User: What is the target, and where does the binder sit on it?

Model: It is a DUF2789 domain-containing protein, possibly a single domain of it. The site is mostly helical, with some loops and the C-terminal tail, and mixes acidic and hydrophobic side chains.

User: The binder is a nanobody, and both chains are numbered sequentially, with no antibody scheme.

Target: MDLPNPSLTGLFDQLGLDSDEASIQKFIAEHQLDQDTKLIDAPFWSDQQRSFLKEELHSDAEWAPIVDELNVALHPQA

Starting nanobody: QVQLQESGGGLVQAGGSLRLSCAASGTISGISGTGWYRQAPGKEREFVATITSSGYILYADSVKGRFTISRDNAKNTVYLQMNSLKPEDTAVYYCAVRIRVGVGGYDFDIYWGQGTQVTVSS

How do they meet?

Model: All structures and outcomes here are predicted from modeled complexes, not measured. CDR1 meets target D68, and CDR2 meets target Q25, I28 and E69. CDR3 spans target K38 and the stretch from V67 onward, while the framework covers target P76 and A78.

User: The first trial changes the binder with G33A in CDR1, S54T and L58Q in CDR2, and R100E in CDR3. What happens?

Model: Predicted affinity is lower, and the variant cannot be placed reliably. Binder R100 forms a salt bridge with target D68, so glutamate would probably turn attraction into repulsion. S54 hydrogen-bonds to target E69, while G33 and L58 only graze the target. No single change can be blamed, and the start remains the baseline.

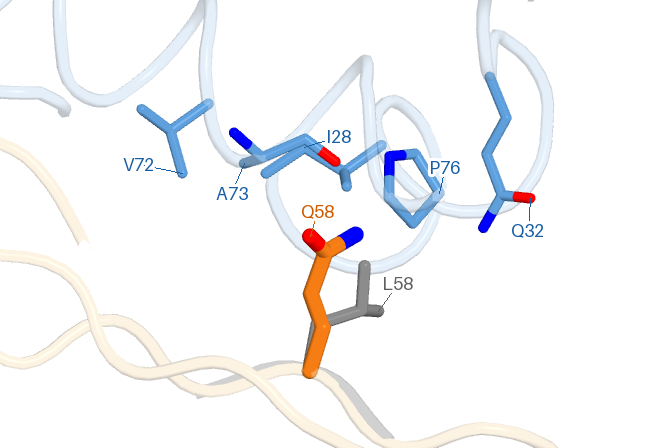
L58Q overlaid on the earlier pose near target I28, Q32, A73 and P76, with the old side chain gray, the new one orange and target residues blue. Only one of the repeated predictions is pictured each time, with dashes for its possible hydrogen bonds; the text counts only contacts that most of the models share.

User: What about G33T with S54I?

Model: The calculation disfavors the pair and finds no dependable pose. Isoleucine lacks the hydroxyl that binder S54 offers target E69, and threonine adds bulk beside target V72. Either could matter, and neither is kept.

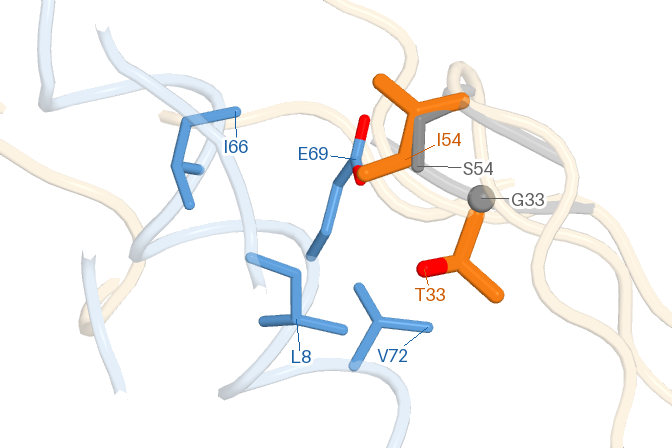
S54I and G33T overlaid on the earlier pose, with target L8, I66, E69 and V72.

User: And D107E alone, in CDR3?

Model: It is predicted to be neutral. Both acids form a salt bridge with target K38, so the extra length apparently adds little. The baseline stays.

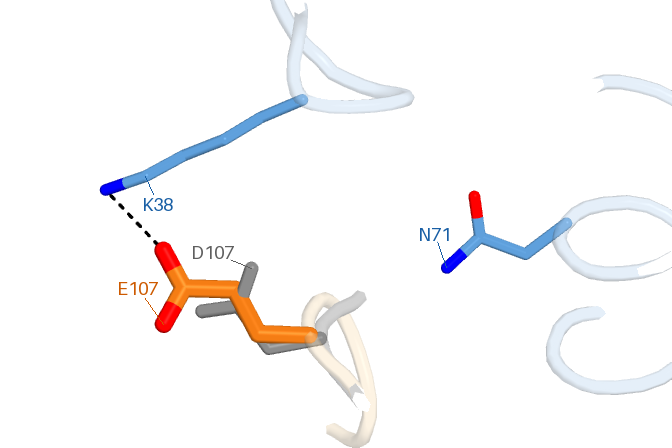
D107E with target K38 and N71.

User: What does I57H do in CDR2?

Model: Predicted affinity is higher, making this the baseline. The isoleucine has no lasting contact, whereas histidine rests against target Q25 and hydrogen-bonds to it through its own backbone. Binder S32, T52 and Y56 also gain contacts with target V72, A73 and E21 respectively, though binder D107 slips away from target K38. The benefit may come from the whole loop seating better.

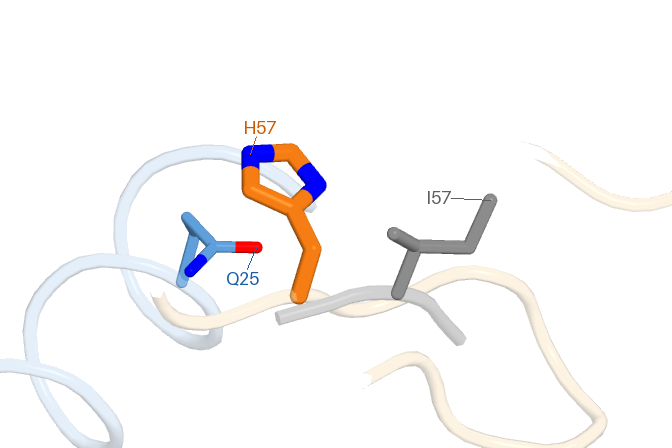
I57H beside target Q25.

User: How do S32F, S53K, D107Q and F108H fare together?

Model: By the model, this variant is much less likely to bind, and its placement is uncertain. Binder S53 and D107 only brush the target. F108, however, lies on target N71 and V72, where a more polar ring may fit poorly, and phenylalanine at binder 32 could crowd target D68 and V72. The causes cannot be separated, and all four are dropped.

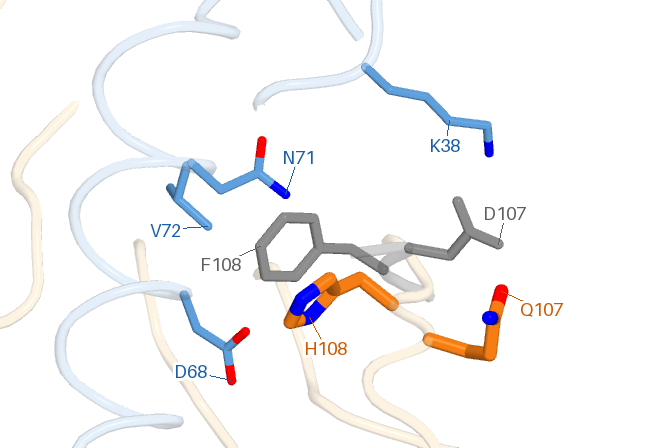
F108H and D107Q overlaid on the earlier pose, with target K38, D68, N71 and V72.

User: And S32I with L58W?

Model: They are predicted to be deleterious, so the baseline holds. Binder I32 keeps serine's contacts with target D68 and V72. Tryptophan trades leucine's contacts with target A29, Q32 and P76 for V72 and A73, and binder Y56 loses target E21 and I24. Despite gains elsewhere, the large ring may be unsettling CDR2, though it is not tested alone.

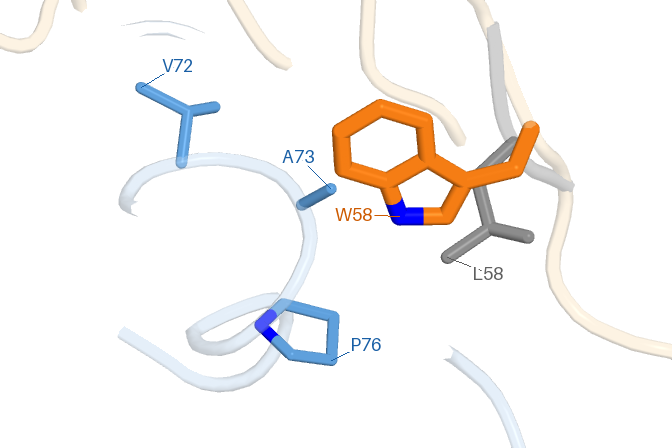
L58W with target V72, A73 and P76, the old binder overlaid on the new pose.

User: What comes of S54R with D107Y?

Model: Predicted affinity is far lower, with no trustworthy complex, and both are discarded. Arginine might seem a match for target E69, but binder S54 already bonds to it through backbone and side chain, and a long replacement may not fit. Tyrosine also removes an acid near target K38, although that contact is faint.

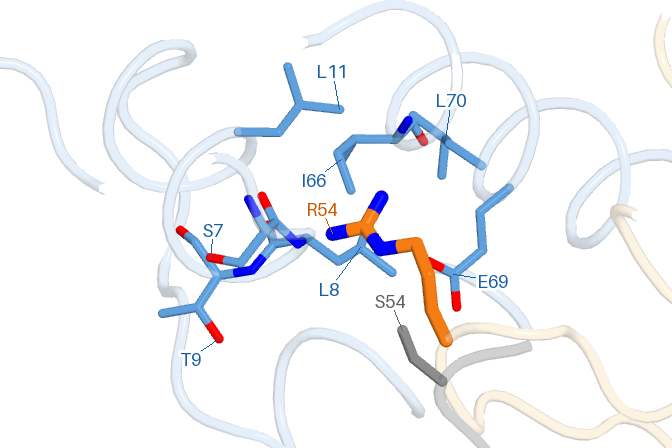
S54R overlaid on the earlier pose, with target L8, T9, I66, E69 and L70.

User: How about Y56E with G104D?

Model: The calculation strongly disfavors them and settles on no pose, so neither stays. Binder Y56 lies across target L8, E21, I24, Q25 and I28. Glutamate would give up that ring's cover and bring an acid near E21. Binder G104, in CDR3, merely grazes target H58, and its share is unknown.

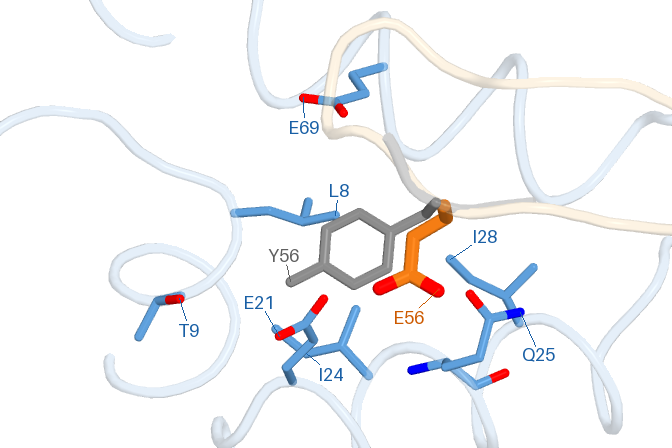
Y56E overlaid on the earlier pose, with target L8, E21, I24, Q25 and I28.

User: And S32K with Y56S?

Model: This pair is predicted to be highly deleterious, leaves the pose unresolved and is dropped. Serine is too small to cover the patch under binder Y56. Lysine beside target D68 looks chemically reasonable, so losing the ring is the likelier cause, though both Y56 trials include another change.

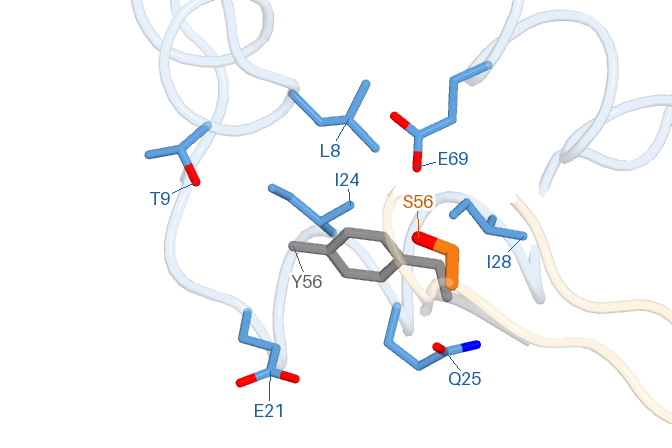
Y56S overlaid on the earlier pose, with target L8, E21, I24, Q25 and I28.

User: What happens with S32L and Y106N?

Model: The calculation favors them, and they enter the baseline. Binder L32 touches target D68 and V72 as serine does, with more hydrophobic surface to offer. In CDR3, tyrosine contacts target L39, H58 and V67 and hydrogen-bonds to target N71 and the L53 backbone, while asparagine only skims that area. The contacts do not explain the gain, but the tyrosine appears dispensable.

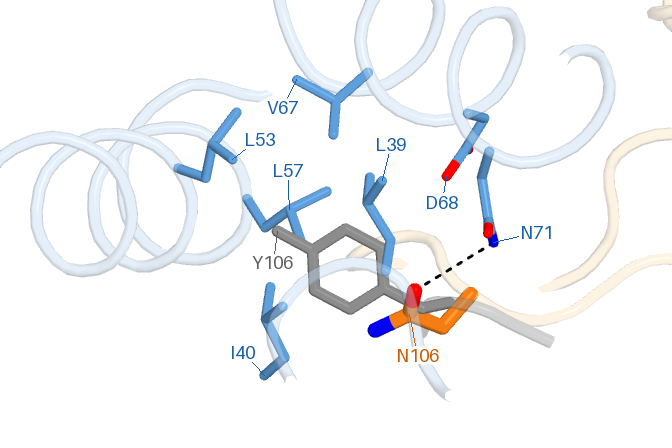
Y106N with target L39, L53, L57, V67, D68 and N71.

User: What about T52D alone, in CDR2?

Model: Predicted affinity is lower, so it is not kept. Threonine hydrogen-bonds to target E69 and touches A73, whereas the variant adopts a different pose with aspartate against target Q14. Repulsion from E69 is a plausible reason.

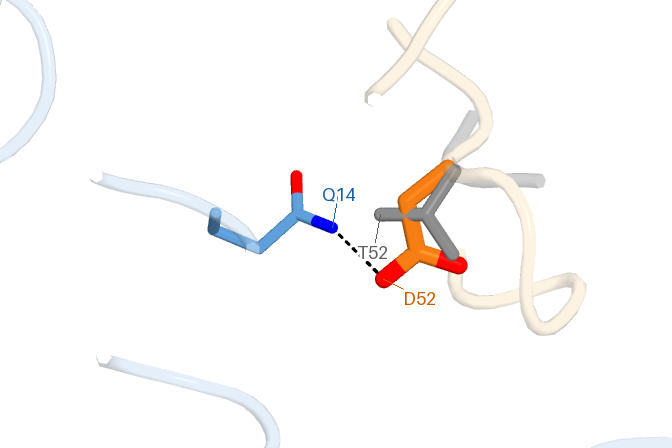
T52D beside target Q14, the old binder overlaid on the new pose.

User: And T52I, S53A, L58H and D107E together?

Model: The model rates this variant more likely to bind, and it becomes the baseline. Binder I52 gives up the hydrogen bond to target E69 but lies against E69, V72 and A73, and binder A53 also settles against E69. Binder H58 exchanges leucine's broader contacts for a hydrogen bond to target Q32. Binder 107 has no stable contact before or after. The CDR2 changes probably supply the gain, but none is isolated.

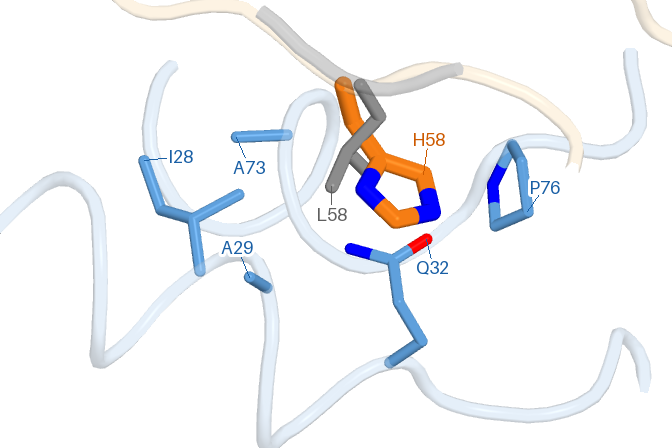
L58H with target I28, A29, Q32, A73 and P76.

User: How does I52F with V103I do?

Model: Predicted affinity falls sharply, no convincing pose emerges, and the baseline stands. Phenylalanine may be too large for the space binder I52 fills by target E69, V72 and A73. Binder V103, in CDR3, touches target D60, and enlarging it could also contribute.

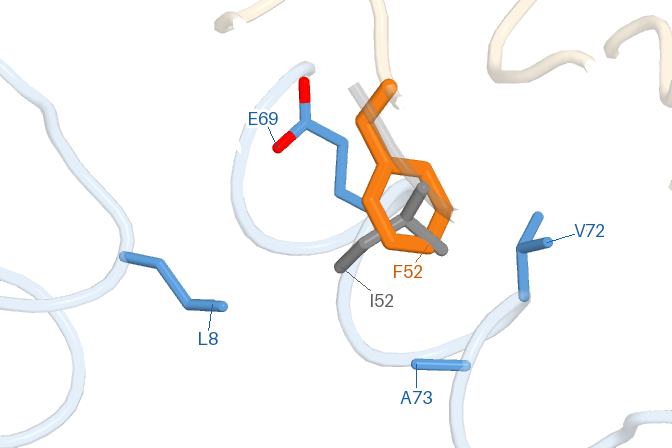
I52F with target L8, E69, V72 and A73.

User: What about L32R with I110V?

Model: The pair is predicted to be beneficial and joins the baseline. Where leucine touches target D68, E69 and V72, binder R32 lies along target P65 and forms a salt bridge with D68. In CDR3, valine keeps isoleucine's contact with target A78. The new charge pair is the likelier source, though binder R98 and N106 also gain contacts.

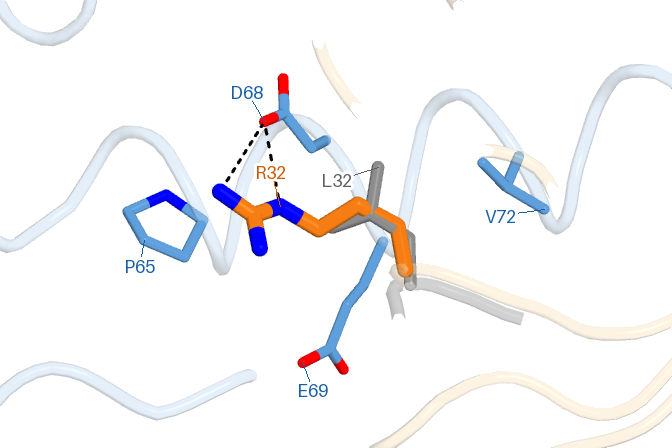
L32R with target P65, D68, E69 and V72.

User: And R98Y alone, in CDR3?

Model: It is strongly disfavored by the calculation, with no reliable placement, so arginine stays. Binder R98 hydrogen-bonds to the backbone of target V72, H75 and Q77. Its guanidinium can donate to several carbonyls at once, which a tyrosine hydroxyl cannot, and that probably explains the loss.

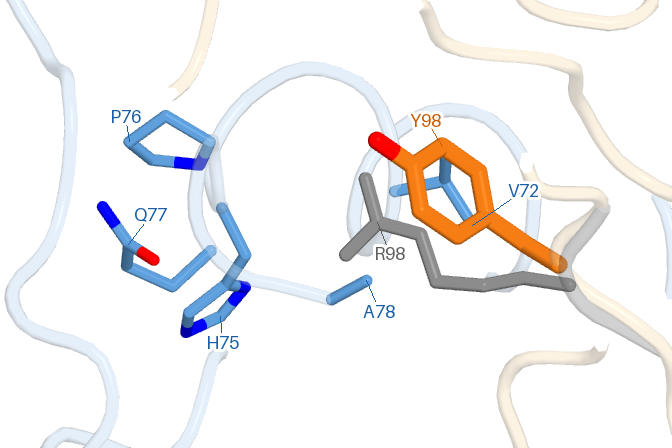
R98Y overlaid on the earlier pose, with target V72, H75, P76, Q77 and A78.

User: What do G33D, S54T, R100N and F108I do together?

Model: Predicted affinity is much lower, the pose is undetermined, and none is kept. Asparagine cannot replace binder R100's salt bridge with target D68, and isoleucine removes the ring lying on target D68, N71 and V72. Threonine may disturb the bonds to target E69, while aspartate brings charge beside V72. Their separate effects are unknown.

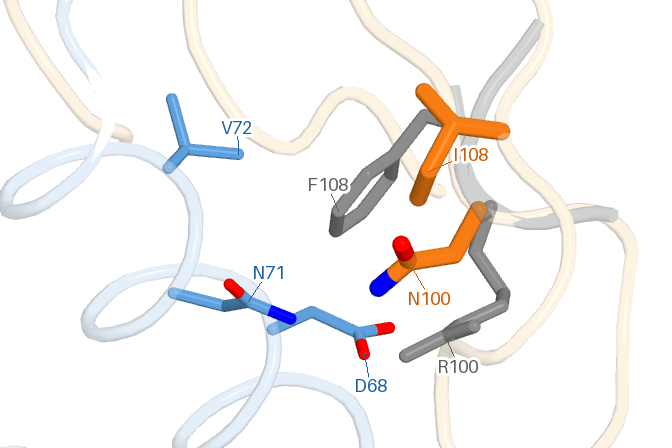
F108I and R100N overlaid on the earlier pose, with target D68, N71 and V72.

User: Which design is best overall?

Model: The one carrying S32R, T52I, S53A, I57H, L58H, Y106N, D107E and I110V. Its predicted affinity is far higher than the start's, and its interface is modeled with confidence.

Final nanobody: QVQLQESGGGLVQAGGSLRLSCAASGTISGIRGTGWYRQAPGKEREFVATIIASGYHHYADSVKGRFTISRDNAKNTVYLQMNSLKPEDTAVYYCAVRIRVGVGGNEFDVYWGQGTQVTVSS

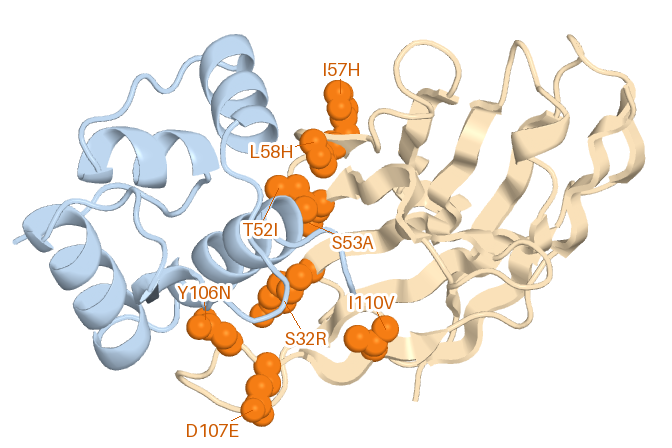
The whole final complex, with the target pale blue, the binder pale orange and side chains that differ from the start as orange spheres.

User: What does this target want from a binder?

Model: The predictions favor arginines at binder 32 and 100 facing target D68, and at 98 to bond with the backbone leading into the target's tail. In CDR2 they favor a medium hydrophobe at 52 against target V72 and A73, small residues at 53 and 54 by target E69, tyrosine at 56 over target L8, I24 and I28, and histidines at 57 and 58 toward target Q25 and Q32. Binder F108 covers target N71 and V72, while framework Y37, F47 and W112 hold the tail. Binder 106 tolerates a smaller residue, and 107 either acid.

The predictions disfavor an acid at binder 52 and tyrosine at 98. Less certainly, since those changes come in groups, they argue against large rings at 52 or 58 and against replacing G33, S54, Y56, R100 or F108.